User: What chemical problem does this site on the putative lumazine-binding protein from Bacillota pose for a 66-residue minibinder?

Target: METRREKSIRDLLEQYFDAISNADVVKLKTIFHPNASMYGYLGDQVVVGTPEIFYADLNSKPSMIKQNIKCTCVVDSIQVISNTATASILVDNFYGVATVNDSFHLIKFDNEWKIVCKTFTTL

Starting binder: GMTPKQQIVFFKASIINKGARHQEAVDKAENGDDTPQTQRRIDFFAQAVETSKESLAKAQKKLAAQ

Folding the sequences together gives this model.
């Protein structure tokens, strides 16, 4: 049975998925902590930095919704420990090509959950 | 963007890769590690294979129309 805090994380992940589907960078910036970090792999290429490169990528092309690309998301795991959490999602058909596993570290900051780190890989 | 020929190569590889991940999850379930997470992964990768097959078919039709 999902706890209230686990549901809060699930709700945030649903908002994250809505934002990436619509290329809504303004909304993503409310979900990520301003000092968030981001690390991962696009195929064989390592990405090291912050979500700014992700925002730029989303801004560089029409959203998946506008392109009528059917992208799906499954919440793979959620674990909450006090005011911290970890979570992962699986995303299929991102921009019609990629399958991505995103892993998140979150903190509860000012009574709101924020993503402080994303790691990711294409599958 | 990818040409239709490049898309065909890409999605054929995707079907193989996603099929392997699907089989890995199925094997995990059959070896006694059958959790809700494993079941979600089975379903996810099964659908990912089907989505890649649809994309392959579209690319093949696009190439044939040239």
């Amino acid at each position: 049975m999902e706890t209230r805090r686990e549901k809060s994380i699930r709700d945030l992940l649903e908002q994250y998925f809505d934002a990436i589907s619509n290329a809504d960078v303004v909304k993503l910036k409310t979900i990520f902590h301003p000092n968030a970090s981001m690390y991962g792999y696009l195929g064989d290429q390592v990405v090291v930095g912050t979500p700014e490169i992700f925002y730029a990528d989303l801004n560089s092309k029409p959203s998946m919704i506008k392109q009528n690309i059917k992208c799906t998301c499954v919440v793979d795991s959620i674990q909450v420990i006090s005011n911290t959490a970890t979570a992962s999602i699986l995303v299929d058909n991102f921009y019609g090509v990629a399958t991505v596993n995103d892993s998140f570290h979150l903190i509860k900051f000012d009574n709101e959950w924020k993503i402080v780190c994303k790691t990711f890989t294409t599958l | 963007g990818m040409t239709p020929k490049q898309q065909i190569v890409f999605f054929k590889a995707s079907i193989i890769n996603k099929g392997a991940r699907h089989q890995e999850a199925v094997d995990k379930a059959e070896n006694g590690d059958d959790t809700p997470q494993t079941q979600r992964r089975i379903d996810f990768f099964a659908q990912a294979v089907e989505t890649s097959k649809e994309s392959l078919a579209k690319a093949q039709k696009k190439l044939a129309a040239q």

Expert: The site is mostly β-strand, with greasy side chains (V74, L90, and L123 in a loop) among charged ones (D76, D92). A binder has to cover the former without stranding the latter away from water or a partner. The starting design does this mainly with its second helix, helped by its first. Residues numbered 70 and above are the target's, and lower numbers are the binder's unless stated.

Every effect here comes from scoring a predicted structure, and none is confirmed by experiment. Each candidate is compared with the incumbent, the best design so far.

User: What does R21L do?

Expert: Computed binding holds steady, so the starting design stays. On the first helix, leucine rests against target L123 as arginine does, suggesting that this contact needs no charge. T51 gains a hydrogen bond to D92 without evident benefit.

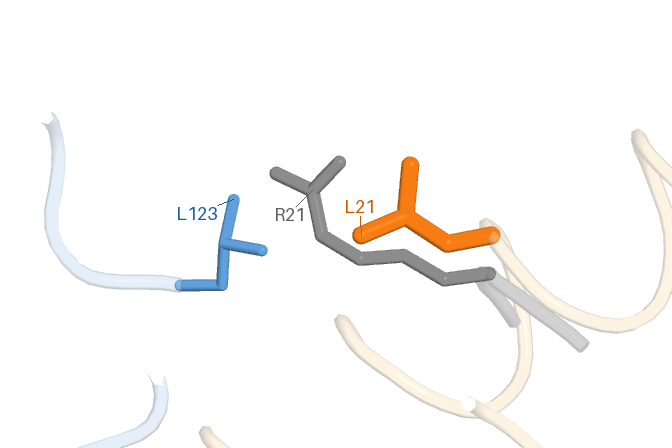
R21L beside target L123, with the old side chain gray, the new one orange and target residues blue. Here and below, any dashes link polar atoms that lie close in one sampled model; the description keeps to bonds found in a majority of the models.

User: And K18F?

Expert: Computed binding goes down sharply. The first-helix lysine lies against target T99, and with phenylalanine the complex cannot be placed reliably. A rigid ring may suit this polar neighborhood less than a flexible, charged chain.

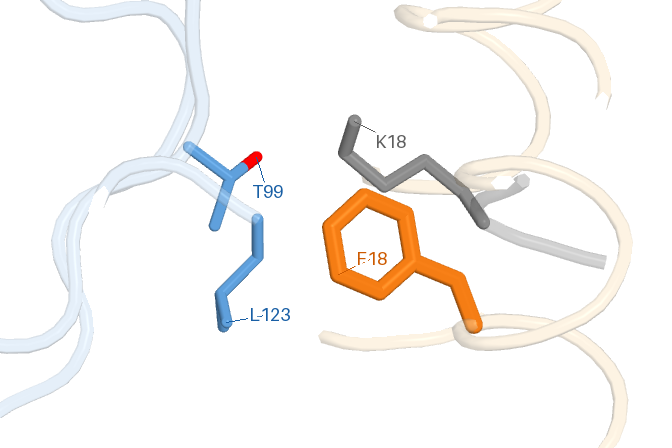
K18F with target T99 and L123.

User: What about N17K?

Expert: Computed binding goes up, making this the incumbent. Asparagine has no lasting partner, whereas the longer lysine reaches from the first helix to target L123. That reach is the likelier cause, since the T51–D92 hydrogen bond that also appears accompanies R21L too.

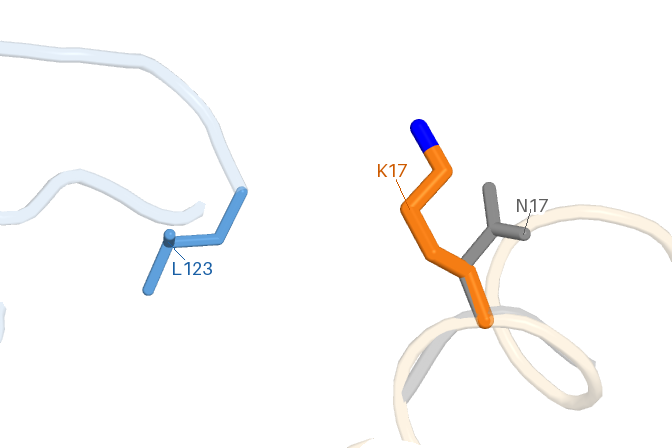
N17K with target L123.

User: How does Q37N+R41P fare?

Expert: Computed binding goes far down, with no dependable docking. In the incumbent, these second-helix residues hold target D76, Q37 by a hydrogen bond and R41 by a salt bridge. Asparagine is shorter, and proline removes the charge and can distort a helix, so either could be responsible.

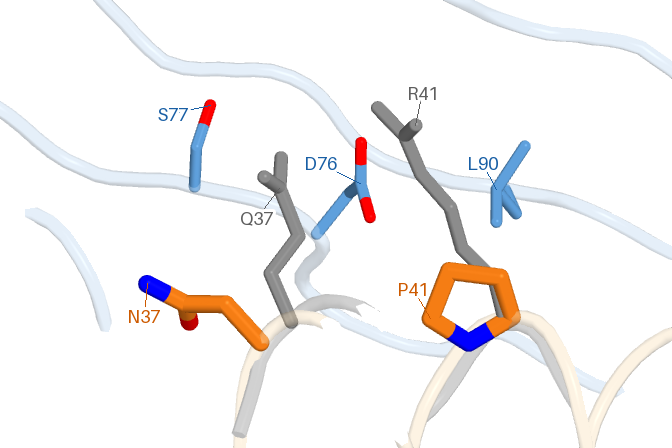
Q37N+R41P laid onto the earlier design's pose, with target D76, S77 and L90.

User: What happens with F45I?

Expert: It sends computed binding steeply down. Phenylalanine reaches from the second helix to target L123, while isoleucine finds no consistent partner. R40 also loses V74 and the V75 backbone, and T51 its bond to D92. Greasiness without reach seems insufficient.

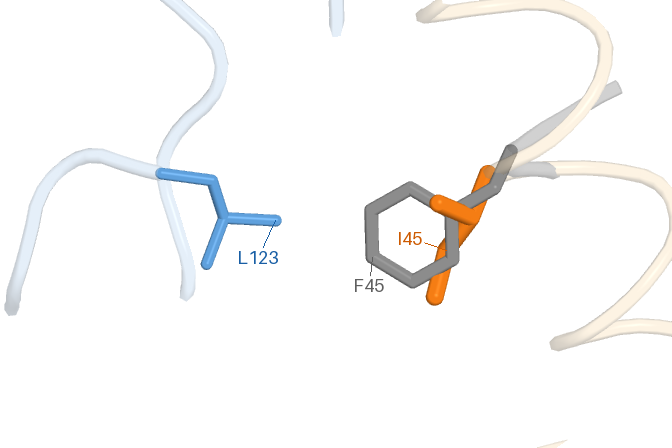
F45I with target L123.

User: And its neighbor, with F44L?

Expert: Computed binding goes down heavily. F44 sits at the center of the interface, across target V74, L90, V91, D92 and T99. Leucine leaves the arrangement uncertain, perhaps because it cannot cover the strands like a flat ring.

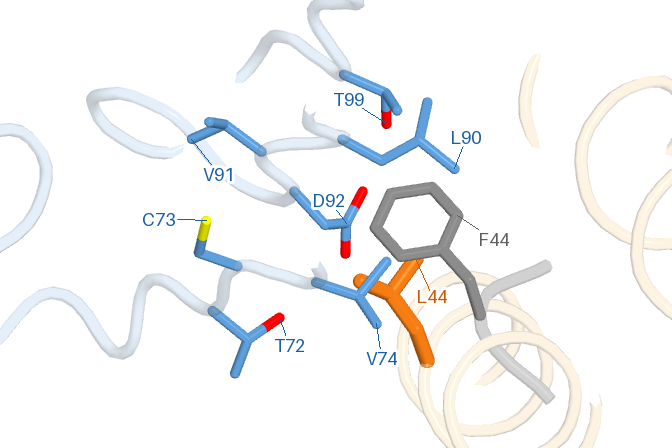
F44L with target V74, L90, V91, D92 and T99.

User: What about R21I+F44V?

Expert: Computed binding again goes far down. I21 keeps target L123, but V44 retains only V74 and L90. Although F45 gains L90, K18 loses T99 and T51 its hydrogen bond. The earlier leucine changes point toward position 44, though this pair cannot settle it.

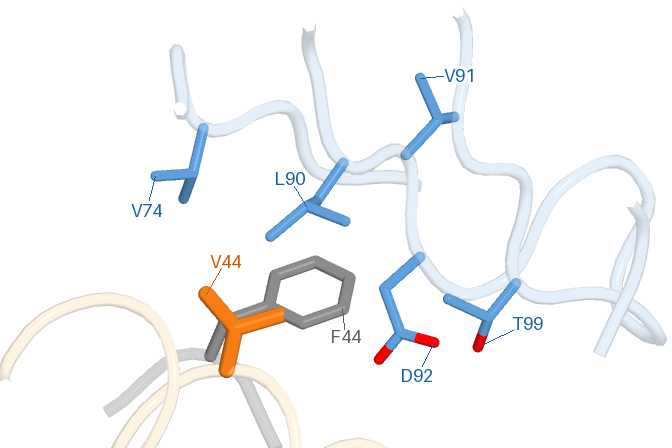
F44V with target V74, L90, V91, D92 and T99.

User: What does T51I do?

Expert: Computed binding goes up, and the change joins N17K in the incumbent. Further along the second helix, isoleucine gives up threonine's hydrogen bond to target D92, keeps N93 and adds K70. K18 leaves T99 for a salt bridge with D92, F45 gains L90, and Q37 bonds to the D76 backbone. Added nonpolar contact and a charged partner for D92 may both contribute.

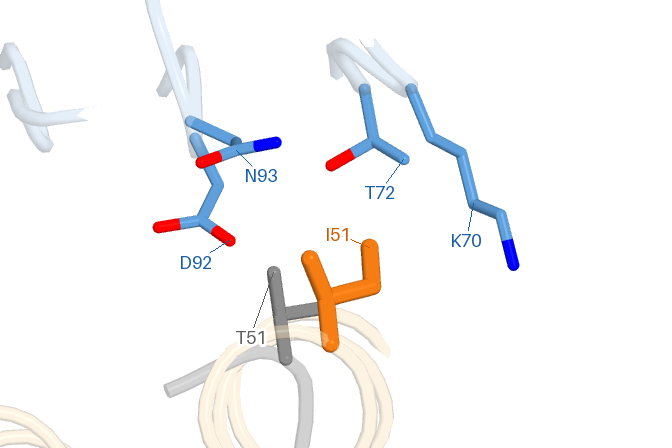
T51I with target K70, T72, D92 and N93.

User: And F45W+A46G?

Expert: Computed binding goes up here too, so both are carried forward. Tryptophan keeps target L90 and L123 and extends to T99. Position 46 has no stable contact before or after. The larger ring is a plausible explanation, but glycine's share is not separated out.

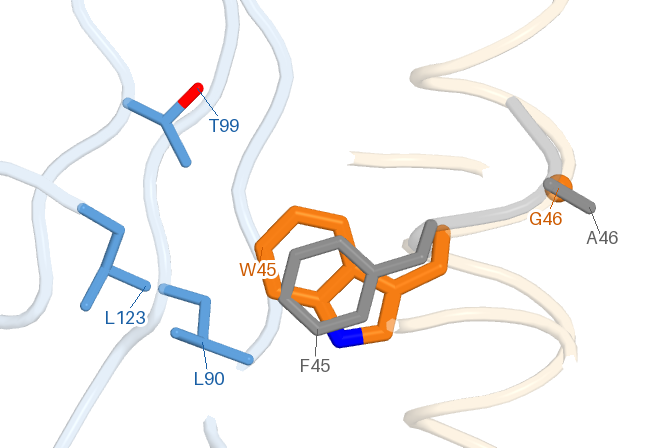
F45W+A46G with target L90, T99 and L123.

User: How does F44M compare?

Expert: Computed binding goes down a long way. Methionine keeps target V74 and L90 but misses C73, V91 and D92. R40 slips from V74 and V75, and Q47 from T72. A flexible chain apparently cannot replace the ring's broad face.

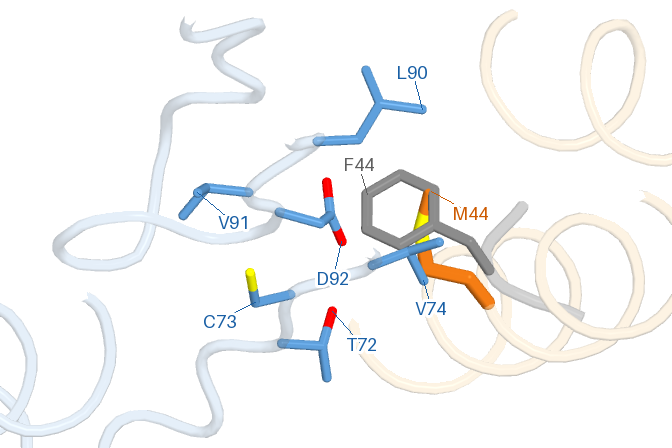
F44M with target C73, V74, L90, V91 and D92.

User: And F44W?

Expert: Computed binding goes down sharply. Tryptophan keeps phenylalanine's partners and adds a hydrogen bond to target T72, while Q37 gains the V75 backbone. Yet R40 and Q47 lose the same contacts as with methionine. The bulk may unsettle its neighbors, though the contacts hardly explain so large a drop.

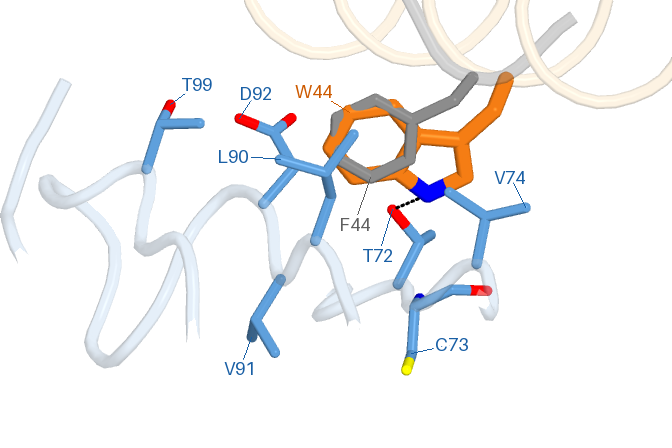
F44W with target T72, C73, V74, L90, V91 and D92.

User: What about A48K?

Expert: The result is computed binding far down. A48, one helical turn beyond F44, sits against target D92. Lysine could in principle pair with that acid, but no reliable complex emerges, possibly for lack of room.

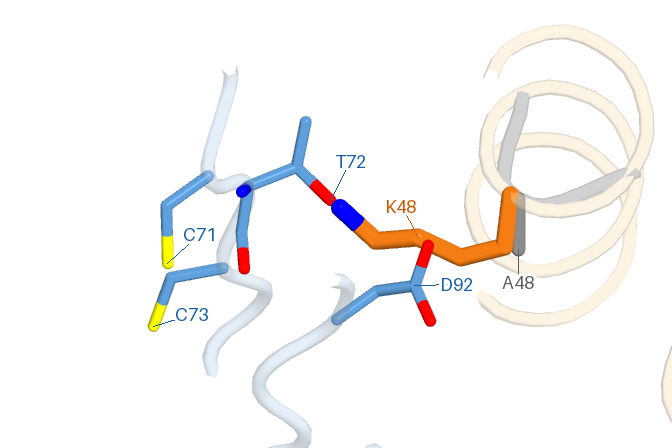
A48K laid onto the earlier design's pose, with target T72, C73 and D92.

User: What does K17N+W45F give?

Expert: Computed binding goes down. K17 in the incumbent hydrogen-bonds to the backbone of target L123, whereas asparagine only grazes that residue. Phenylalanine keeps L90 and L123 but loses T99, which F44 picks up. This supports keeping the lysine and tryptophan together without apportioning the credit.

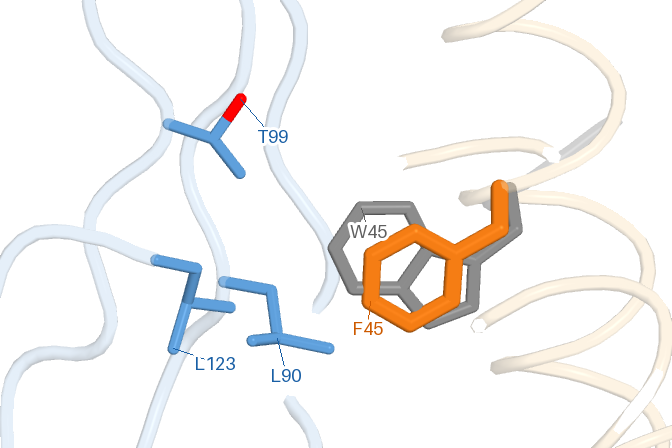
W45F with target L90, T99 and L123.

User: And A48L?

Expert: Computed binding goes steeply down, and the binder's placement becomes uncertain. Leucine puts an uncharged, branched chain where alanine meets target D92. Since lysine fares similarly, size looks more important than charge.

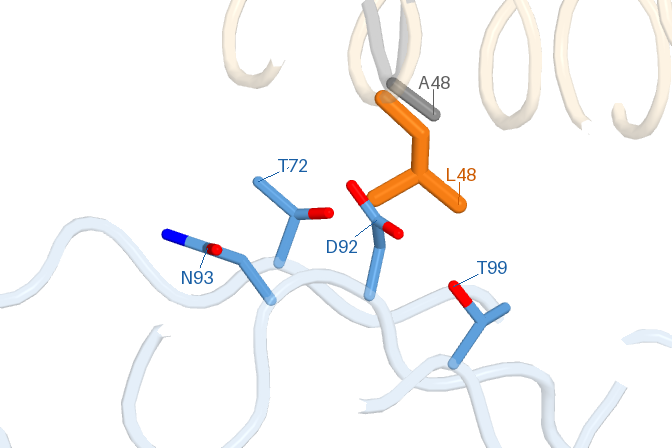
A48L laid onto the earlier design's pose, with target T72, D92, N93 and T99.

User: How about W45V?

Expert: It takes computed binding far down, leaving no trustworthy docking. Valine is probably too short to span target L90, T99 and L123 as tryptophan does, consistent with isoleucine at this position.

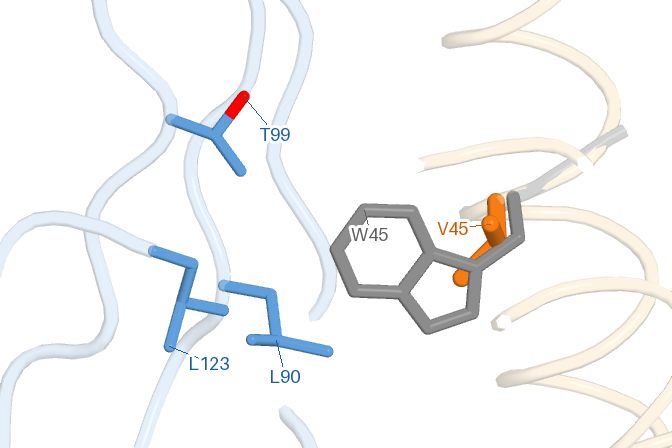
W45V laid onto the earlier design's pose, with target L90, T99 and L123.

User: What happens with F44H?

Expert: Computed binding goes down greatly, and the complex is too uncertain to read contacts from. Histidine is flat like phenylalanine but smaller and more polar, which may suit target V74 and L90 poorly.

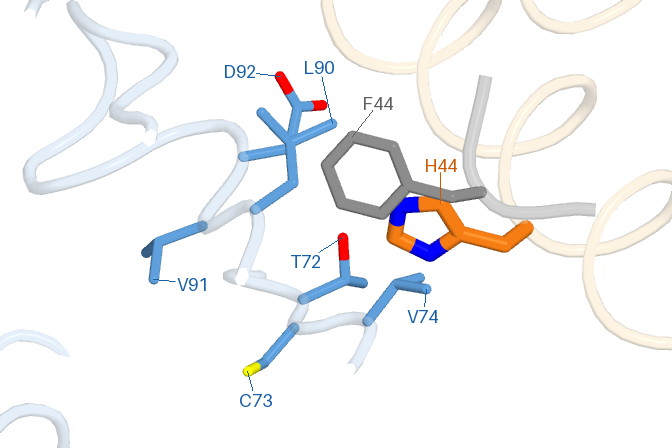
F44H with target C73, V74, L90, V91 and D92.

User: And M2E+W45Q?

Expert: Computed binding goes far down, without a settled arrangement. In the incumbent, M2 lies in a loop and only brushes target V97, while W45 covers L90, T99 and L123. Replacing the ring with a polar amide is the likelier cause, though the changes come together.

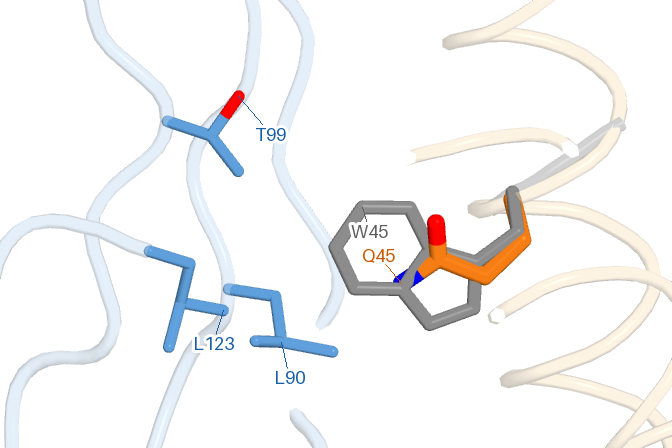
W45Q laid onto the earlier design's pose, with target L90, T99 and L123.

User: What does E54N do?

Expert: Computed binding is essentially unchanged, so the incumbent stands. The second-helix glutamate's salt bridge with target K70 disappears, and asparagine finds no regular partner. Q37 takes over the V75 backbone from R40, R41 gains the D76 backbone, and F44 touches T72. The bridge may be worth little, or these shifts may compensate.

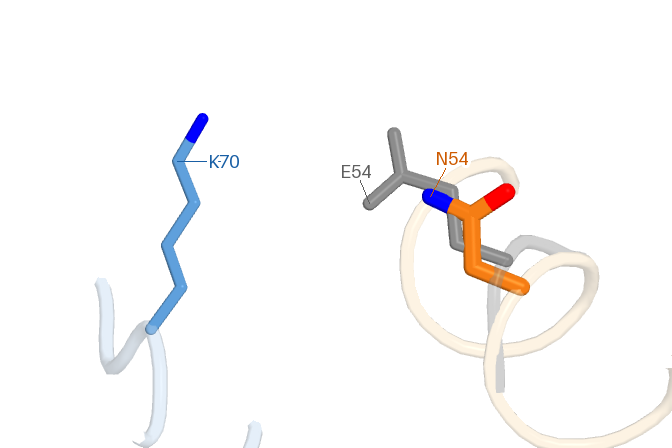
E54N with target K70.

User: And A48V?

Expert: Computed binding goes down sharply. Valine still touches target D92, but F44 loses C73 and V91. Even this modest extra bulk may lift the central ring from the strands, and valine also favors helices less than alanine.

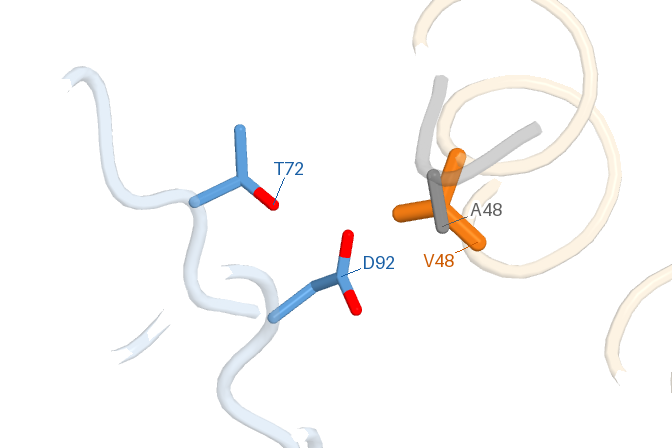
A48V with target T72 and D92.

User: Which design comes out best overall?

Expert: The one carrying N17K+F45W+A46G+T51I. Its computed binding is far above the starting design's, and its interface is predicted with confidence.

Final binder: GMTPKQQIVFFKASIIKKGARHQEAVDKAENGDDTPQTQRRIDFWGQAVEISKESLAKAQKKLAAQ

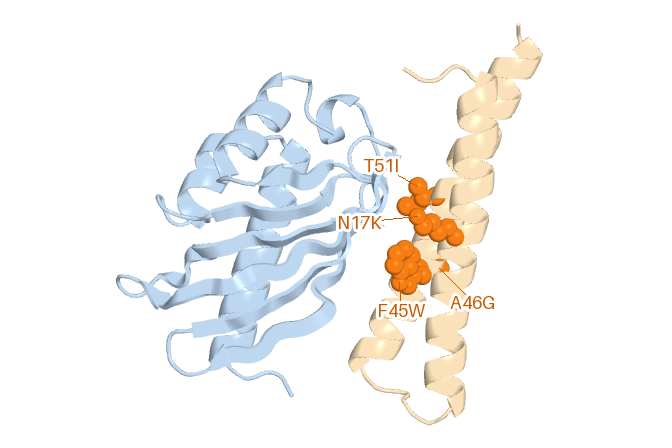
The whole final complex, target pale blue and binder pale orange, with side chains that differ from the start as orange spheres.

User: So what does this target want from a binder?

Expert: The predictions favor adjacent aromatic rings on the second helix. Position 44 wants phenylalanine over target C73, V74, L90, V91 and D92, with every replacement tried faring much worse. Position 45 wants a large ring across L90, T99 and L123, best as tryptophan, here accompanied by G46. Position 48 wants alanine's small size against D92, and position 51 favors isoleucine against K70 and N93.

Around that core, they favor lysine at 17 reaching L123, lysine at 18 pairing with D92, and keeping Q37 and R41 at D76. R40's hold on V74 and the V75 backbone is lost in several weaker candidates, although its positive charge sits near the target's R10. Position 21 tolerates leucine, and 54 asparagine.

The changes to avoid, by these predictions, are replacing F44, putting short or polar chains at 45, enlarging 48, placing phenylalanine at 18, and combining a shorter 37 with proline at 41.